# Changing a minibinder against universal stress protein G

A leucine on a β-strand of an archaeal universal stress protein G sat at the center of this site, flanked by helices and charged loops. An 82-residue minibinder lay across it. All structures and binding effects described here were computed, and none was measured.

Target sequence: MFKRIVIALDLGEDPKRLTELIKEFMDERESKIYLIHVVDLDSAGAMAETLKSDDKAALKNIAAGLSQKGLDVKTWVAVGSPVQEILAYADEVGAELIVVGAHNKGFASSIILGSVSKDVIKHSKLPVLVLKDRASK

Starting binder: MEEYKEDLLELIELAVDFAKLHPRFTREELEDFVDYARRTFPNVVIEYEIREDPDGGDYAVLSVKPKGSKRKFELYVRLEEE

Computed backbone of the complex, before any changes:
């Protein structure tokens, strides 16, 4: 029984759709969700700490939507290398599963893994589930 | 609402539980797991592919497709080197 799940996500996720996907593979009464968003230092550069503050508010709004649907959710915004921060957070919270999206904007019509998701898969000691929203057409 | 949801949940739970005891699957363990899952979870279609990565070691991609749905779930697990 997996109890602790790290979900790495982009801030554009719709909480309603994310909740529907999550409830397909876990028992909301017994599982704890650790949402992580990483401000990528390579992309953000000197703006990283400013973006971190804005991103914390956005992530908490997503988490609030999930909590309204009965999910037990914690949030974390990190600054650094996405792969390193996701894996370190999973170790810190004792996660049993890492969940990533196929593409950083929720659902994409293409099934091409983003570079962060591919690198997490490559370096993870935990099972990695690729979570996709409902396929278009 | 879809019949596959219980099978999908139980399949993923089984894979996670197995990975906790066996951090790396042997290829035989993977084949046995897939055979068992196919018999046990009739409302999902299960396939696998082995990928070799010289930098990160071998892993398997378990493709889980709920019957009657266009949705696909992919579960990635580590393998022992052969």
């Amino acid at each position: 029984m997996f109890k602790r799940i790290v979900i790495a996500l982009d801030l554009g996720e719709d909480p309603k759709r994310l909740t529907e996907l999550i409830k397909e593979f876990m028992d909301e009464r017994e599982s704890k969700i650790y949402l992580i968003h990483v401000v990528d230092l390579d992309s953000a550069g000197a703006m990283a700490e400013t973006l971190k503050s804005d991103d914390k508010a956005a992530l908490k709004n997503i988490a609030a939507g999930l909590s309204q649907k009965g999910l037990d959710v914690k949030t974390w915004v990190a600054v650094g290398s996405p792969v390193q921060e996701i894996l370190a957070y999973a170790d810190e919270v004792g996660a049993e599963l890492i969940v990533v999206g196929a593409h950083n904007k929720g659902f994409a019509s293409s099934i091409i893994l983003g570079s962060v998701s591919k690198d997490v898969i490559k370096h993870s000691k935990l099972p990695v589930l690729v979570l996709k929203d409902r396929a278009s057409k | 609402m879809e019949e596959y949801k219980e099978d999908l949940l139980e399949l993923i739970e089984l894979a996670v539980d197995f990975a906790k005891l066996h951090p790396r699957f042997t290829r035989e363990e993977l084949e046995d797991f897939v055979d068992y899952a196919r018999r046990t979870f009739p409302n999902v279609v299960i396939e696998y592919e082995i990928r070799e990565d010289p930098d990160g070691g071998d892993y398997a991609v378990l493709s889980v497709k709920p019957k009657g749905s266009k949705r696909k779930f992919e579960l990635y697990v580590r393998l022992e080197e052969e």

The binder's first helix covered target Phe25, Leu97 and Leu129, while its third strand paired with target Val128 and Val130. Each mutant was made from the best design so far, the working design, and compared with it. Changed residues below belong to the binder, and their contact partners to the target.

## K20I + D53A

Lys20, in the first helix, formed a salt bridge with Glu96, and loop residue Asp53 touched Lys122. The changes were predicted to weaken binding. Ile20 still met Glu96 but could not pair with its charge, and Ala53 lost its contact. Either loss could have mattered.

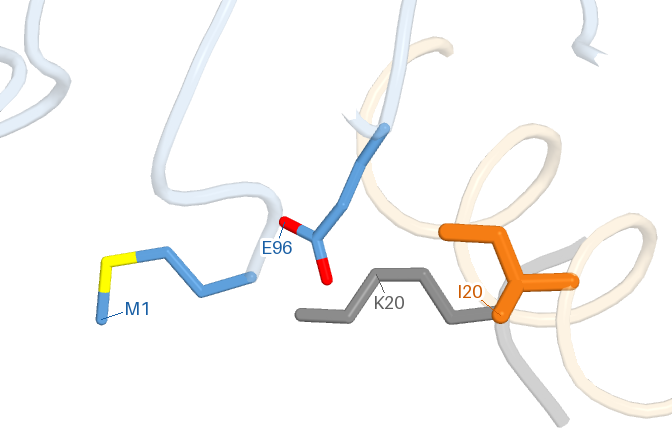
K20I beside target Met1 and Glu96, with the old side chain gray, the new one orange and target residues blue. Throughout, dashed lines are the polar contacts of just the one model drawn; the text follows the consensus of the predictions, so the two can differ.

## D55N + E74S

Loop residue Asp55 formed a salt bridge with Lys122, and Glu74, in the third strand, hydrogen-bonded backbone to backbone with Val130. Predicted binding diminished. Ser74 kept that bond, but neutral Asn55 let go of Lys122, a plausible cost.

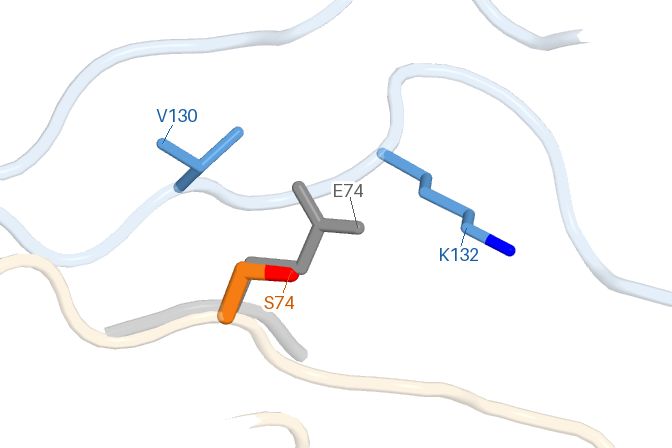
E74S with target Val130 and Lys132.

## D53E + E74V

Asp53 rested against Lys122, and Glu74 paired with Val130. This mutant was predicted to weaken binding. Val74 preserved the pairing and reached Ile111, while Glu53 lost Lys122. The added hydrophobic contact apparently did not repay what was given up.

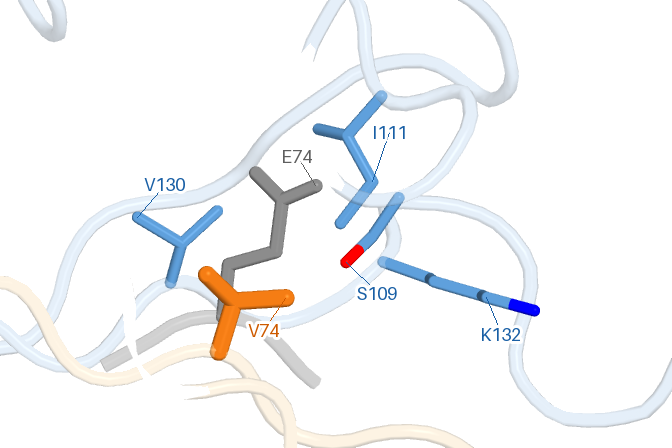
E74V with target Ser109, Ile111, Val130 and Lys132.

## G56V + R71T

In the loops, Gly56 grazed Lys122, while Arg71 touched Leu21 and formed a salt bridge with Glu24. The prediction was for weaker binding. Val56 settled against Lys122, but Thr71 only brushed Lys132. Losing arginine's reach and charge was the likelier cause.

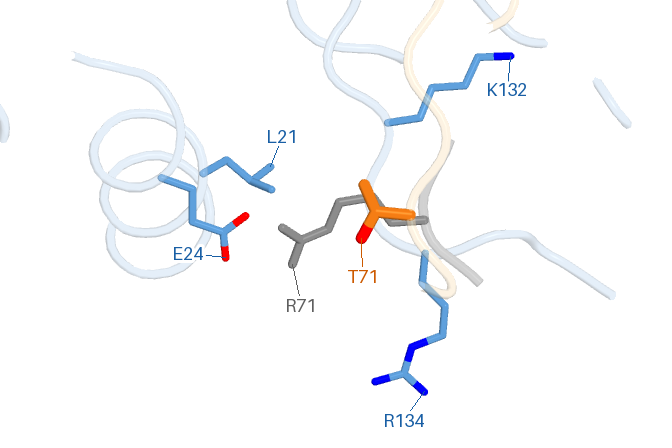
R71T with target Leu21, Glu24, Lys132 and Arg134.

## D53F

Asp53, with its Lys122 contact, was now changed alone. Predicted binding stayed about level, and the change was not kept. Phe53 lay against Ile121 and Lys122, and binder Arg71 gained a salt bridge to Asp133. An acid seemed dispensable at position 53.

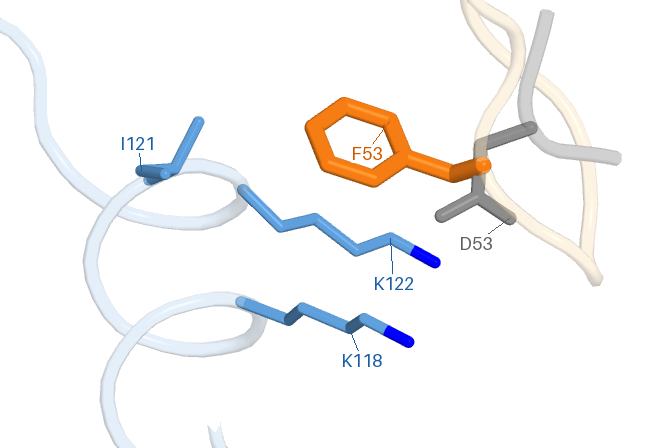
D53F with target Lys118, Ile121 and Lys122, the old binder laid onto the new pose.

## V16K + A19L

In the first helix, Val16 touched Phe2, Glu96 and Leu97, and Ala19 faced Pro127. These changes were predicted to diminish binding sharply. The complex could not be modelled reliably, leaving no contacts to read. A charge in this largely hydrophobic patch, extra bulk, or both may have disrupted the fit.

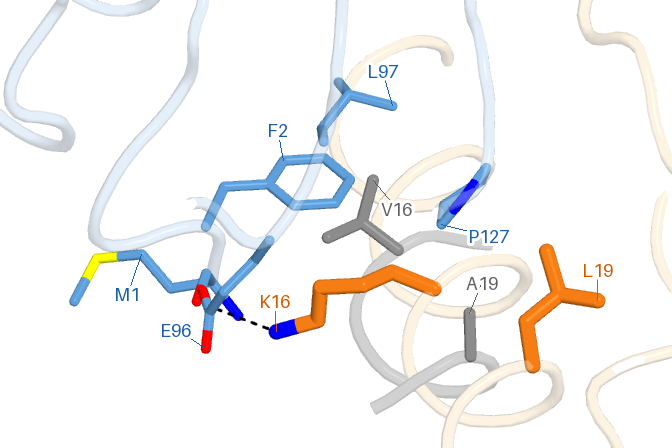
V16K + A19L with target Met1, Phe2, Glu96, Leu97 and Pro127.

## K20G + F73I

Lys20 paired with Glu96, and Phe73, in the third strand, lay against Glu24 and Leu129. Binding was predicted to weaken. Gly20 made no lasting contact, and Ile73 retained only Leu129. Both covered less of the target, and glycine may also have loosened the helix.

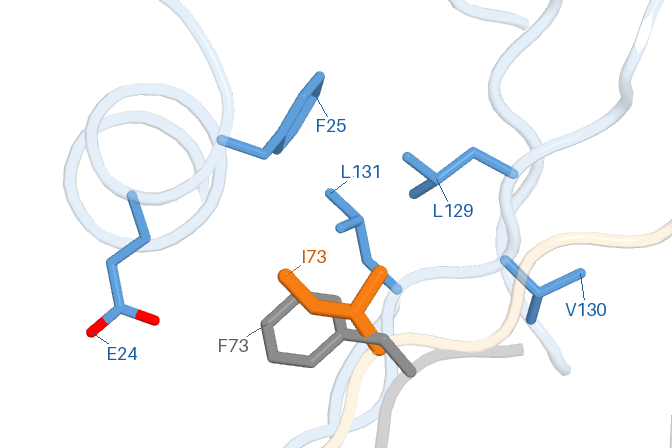
F73I with target Glu24, Phe25, Leu129, Val130 and Leu131.

## K72V

Lys72, in the third strand, sat near the like charge of Lys132. The change was predicted to strengthen binding, and this mutant became the working design. Val72 formed a backbone hydrogen bond with Lys132 and touched Arg134. Replacing a repelling charge with a strand-favoring residue probably let the pairing extend.

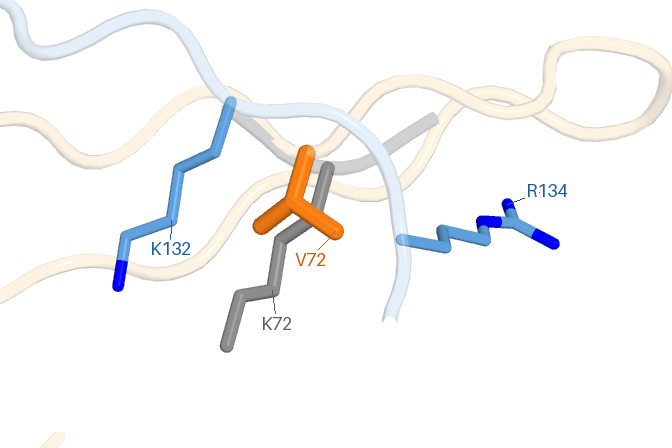
K72V with target Lys132 and Arg134.

## K20R + E74A

Lys20 still paired with Glu96, and Glu74 now had a salt bridge to Lys132 besides its Val130 backbone bond. Together the changes were predicted to weaken binding greatly. Arg20 preserved its salt bridge, whereas Ala74 kept only the backbone bond. That pointed toward the lost glutamate, although the first helix's contacts also shifted.

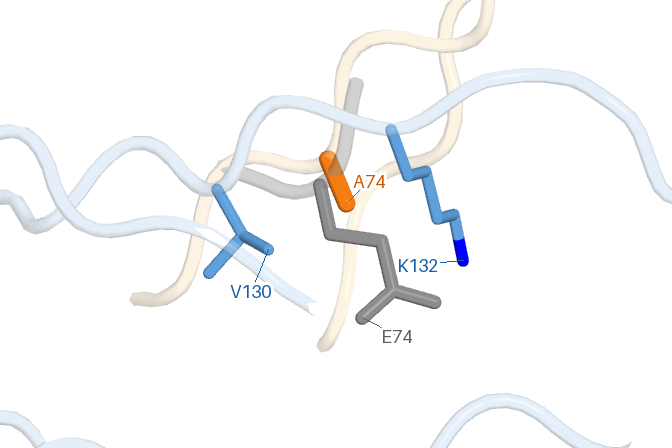
E74A with target Val130 and Lys132.

## Y59R + E81P

Tyr59, in the second strand, leaned on Ile121, and Glu81, in the tail, had no regular partner. The pair was predicted to boost binding and was carried forward. Arg59 hydrogen-bonded to the backbone of Ile121, Lys122 and Ser124, while Pro81 stayed clear. Arginine suits the free carbonyls at a helix end and probably helped, though it was never tested alone.

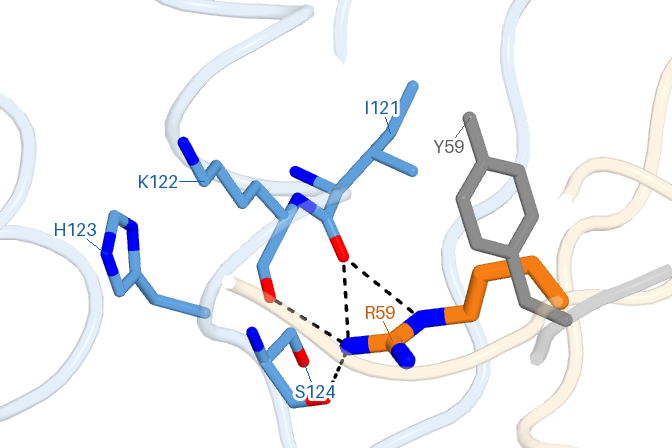
Y59R with target Ile121, Lys122, His123 and Ser124.

## D17N

Asp17, in the first helix, only skimmed Met1. Predicted binding was essentially unchanged, so the working design stood. Asn17 found no stable partner, as suits a peripheral position.

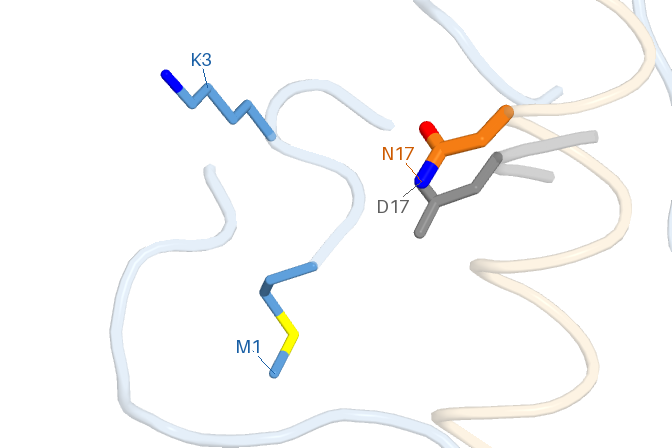
D17N with target Met1 and Lys3.

## D17M + R78W

Asp17 was marginal to the interface, while Arg78, in the third strand, lay along Lys125. A large drop in binding was predicted. Met17 made no lasting contact, and Trp78 traded Lys125 for a hydrogen bond to the Ser124 backbone. Since position 17 had tolerated asparagine, suspicion fell on the rigid tryptophan beside this polar loop.

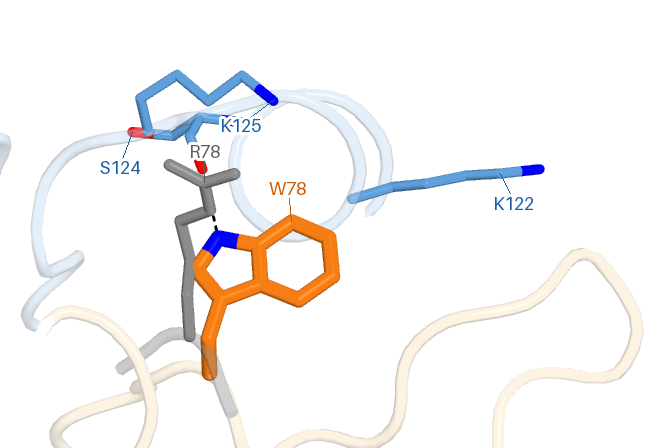
R78W with target Lys122, Ser124 and Lys125.

## E13S + Y48V

Glu13, in the first helix, touched Met1, and Tyr48, in the first strand, lay outside the interface. These changes were predicted to strengthen binding and joined the working design. Neither new residue held on to the target, although binder Lys5 regained a hydrogen bond to the Lys23 backbone. That bond had also returned with D17N, so the contacts left the gain unexplained.

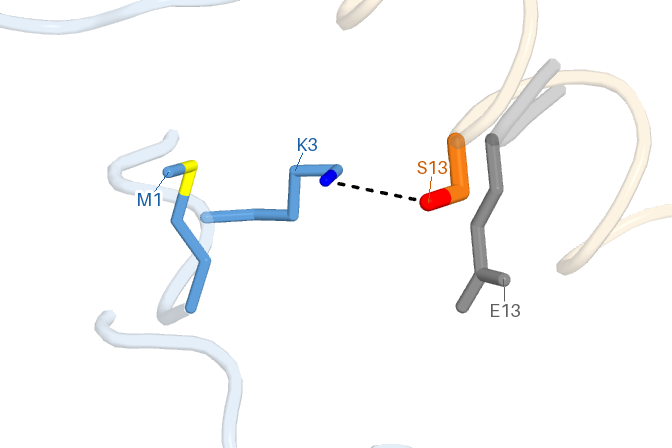
E13S with target Met1 and Lys3.

## Y36E + V72I

Tyr36, in the second helix, had no target partner, and Val72 bonded to the Lys132 backbone. The mutant was predicted to diminish binding. Glu36 stayed clear, and Ile72 kept the bond and touched Arg134. Elsewhere, binder Lys65 approached the like charge of Arg134, and binder Val16 left Glu96 and Leu97 for Pro127, suggesting a less favorable seating.

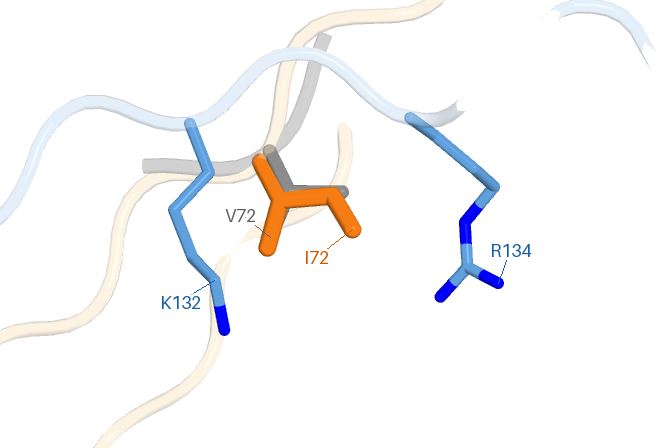
V72I with target Lys132 and Arg134.

## L9F + D17V

In the first helix, Leu9 covered Phe25, Met26 and Asp27, while Asp17 was now unengaged. Binding was predicted to hold roughly steady, and neither change was kept. Phe9 turned to Met1, Phe2 and Arg29, and Val17 grazed Met1. One set of contacts seemingly substituted for another.

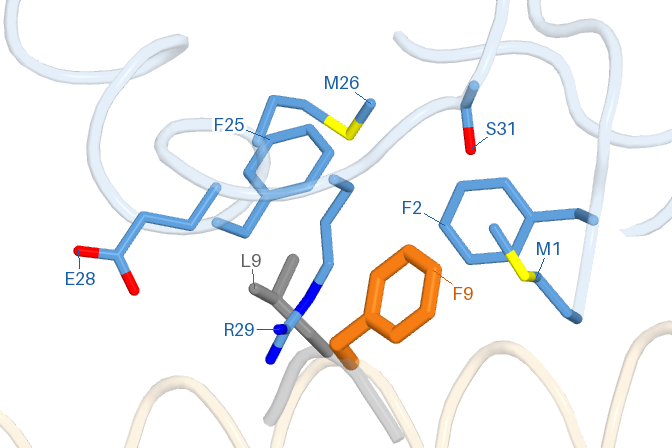
L9F with target Met1, Phe2, Phe25, Met26, Glu28, Arg29 and Ser31.

## E74R + L75F

Glu74 held its salt bridge to Lys132, and its strand neighbor Leu75 rested on Leu129. The changes were predicted to weaken binding severely. Arg74 kept the Val130 bond but put a positive charge beside Lys132. Phe75 still met Leu129, yet binder Ile12 lost that contact, and binder Val72 lost its backbone bond. Repulsion and crowding probably both contributed.

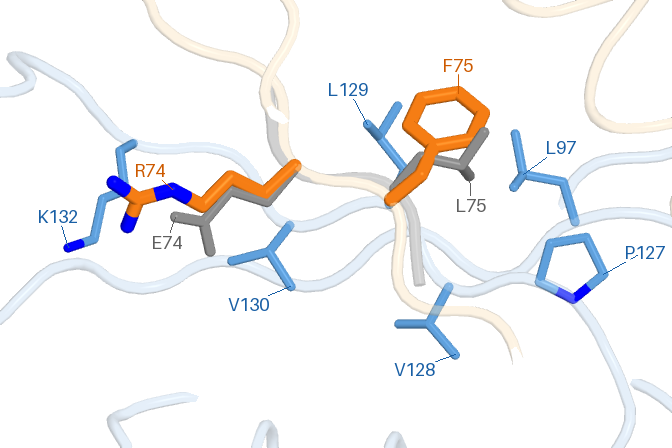
E74R + L75F with target Leu97, Pro127, Val128, Leu129, Val130 and Lys132.

## E74M + L75Y

The same residues, Glu74 facing Lys132 and Leu75 on Leu129, were changed again. Predicted binding fell. Met74 lay against Val130 and Lys132 without a salt bridge, and Tyr75 spread over Leu97, Pro127 and Leu129. Binder Ile12 again lost Leu129, suggesting that a ring at position 75 displaces it.

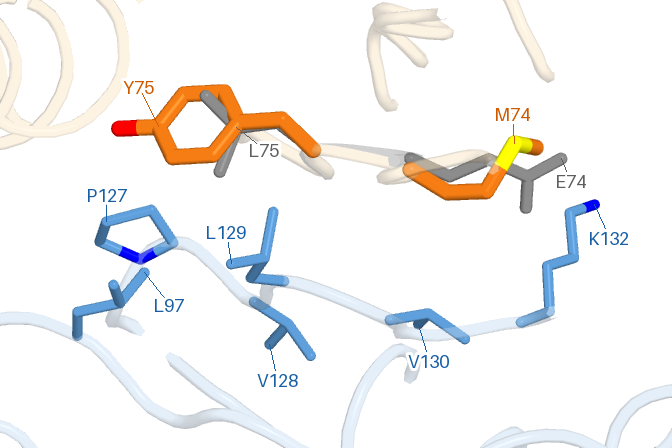
E74M + L75Y with target Leu97, Pro127, Val128, Leu129, Val130 and Lys132.

## The final design

The best design combined E13S + Y48V + Y59R + K72V + E81P. It was predicted to bind far more strongly than the start, with a confidently modelled interface.

Final binder: MEEYKEDLLELISLAVDFAKLHPRFTREELEDFVDYARRTFPNVVIEVEIREDPDGGDRAVLSVKPKGSKRVFELYVRLEPE

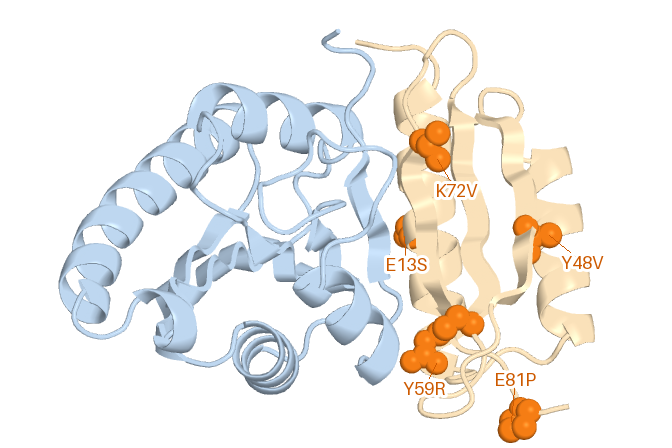
The final complex, target pale blue and binder pale orange, with side chains that differ from the start as orange spheres.

## What the target wants

The predictions favored a binder strand whose positions 72, 74 and 76 paired with the backbone of target Lys132, Val130 and Val128. Valine beat lysine at 72, the only gain traced to a single change. Glutamate was preferred at 74, opposite target Lys132, though every replacement came with a second change.

Binder Leu9, Ile12, Val16, Ala19, Phe73 and Leu75 covered the hydrophobic surface around target Phe25, Leu97, Pro127 and Leu129, and Tyr76 covered target Ile121. At the rim, the favored designs set binder Lys20 against target Glu96, Asp55 against Lys122, Arg71 against Glu24 and Asp133, Arg78 along Lys125, and Arg59 at the backbone of Ile121 and Lys122. Binder positions 9, 17 and 53 appeared more tolerant.

The predictions argued against positive charge facing target Lys132 and against giving up the rim's salt bridges. On the evidence of paired changes, they also disfavored charge or bulk at binder positions 16 and 19, and aromatic rings at 75 and 78.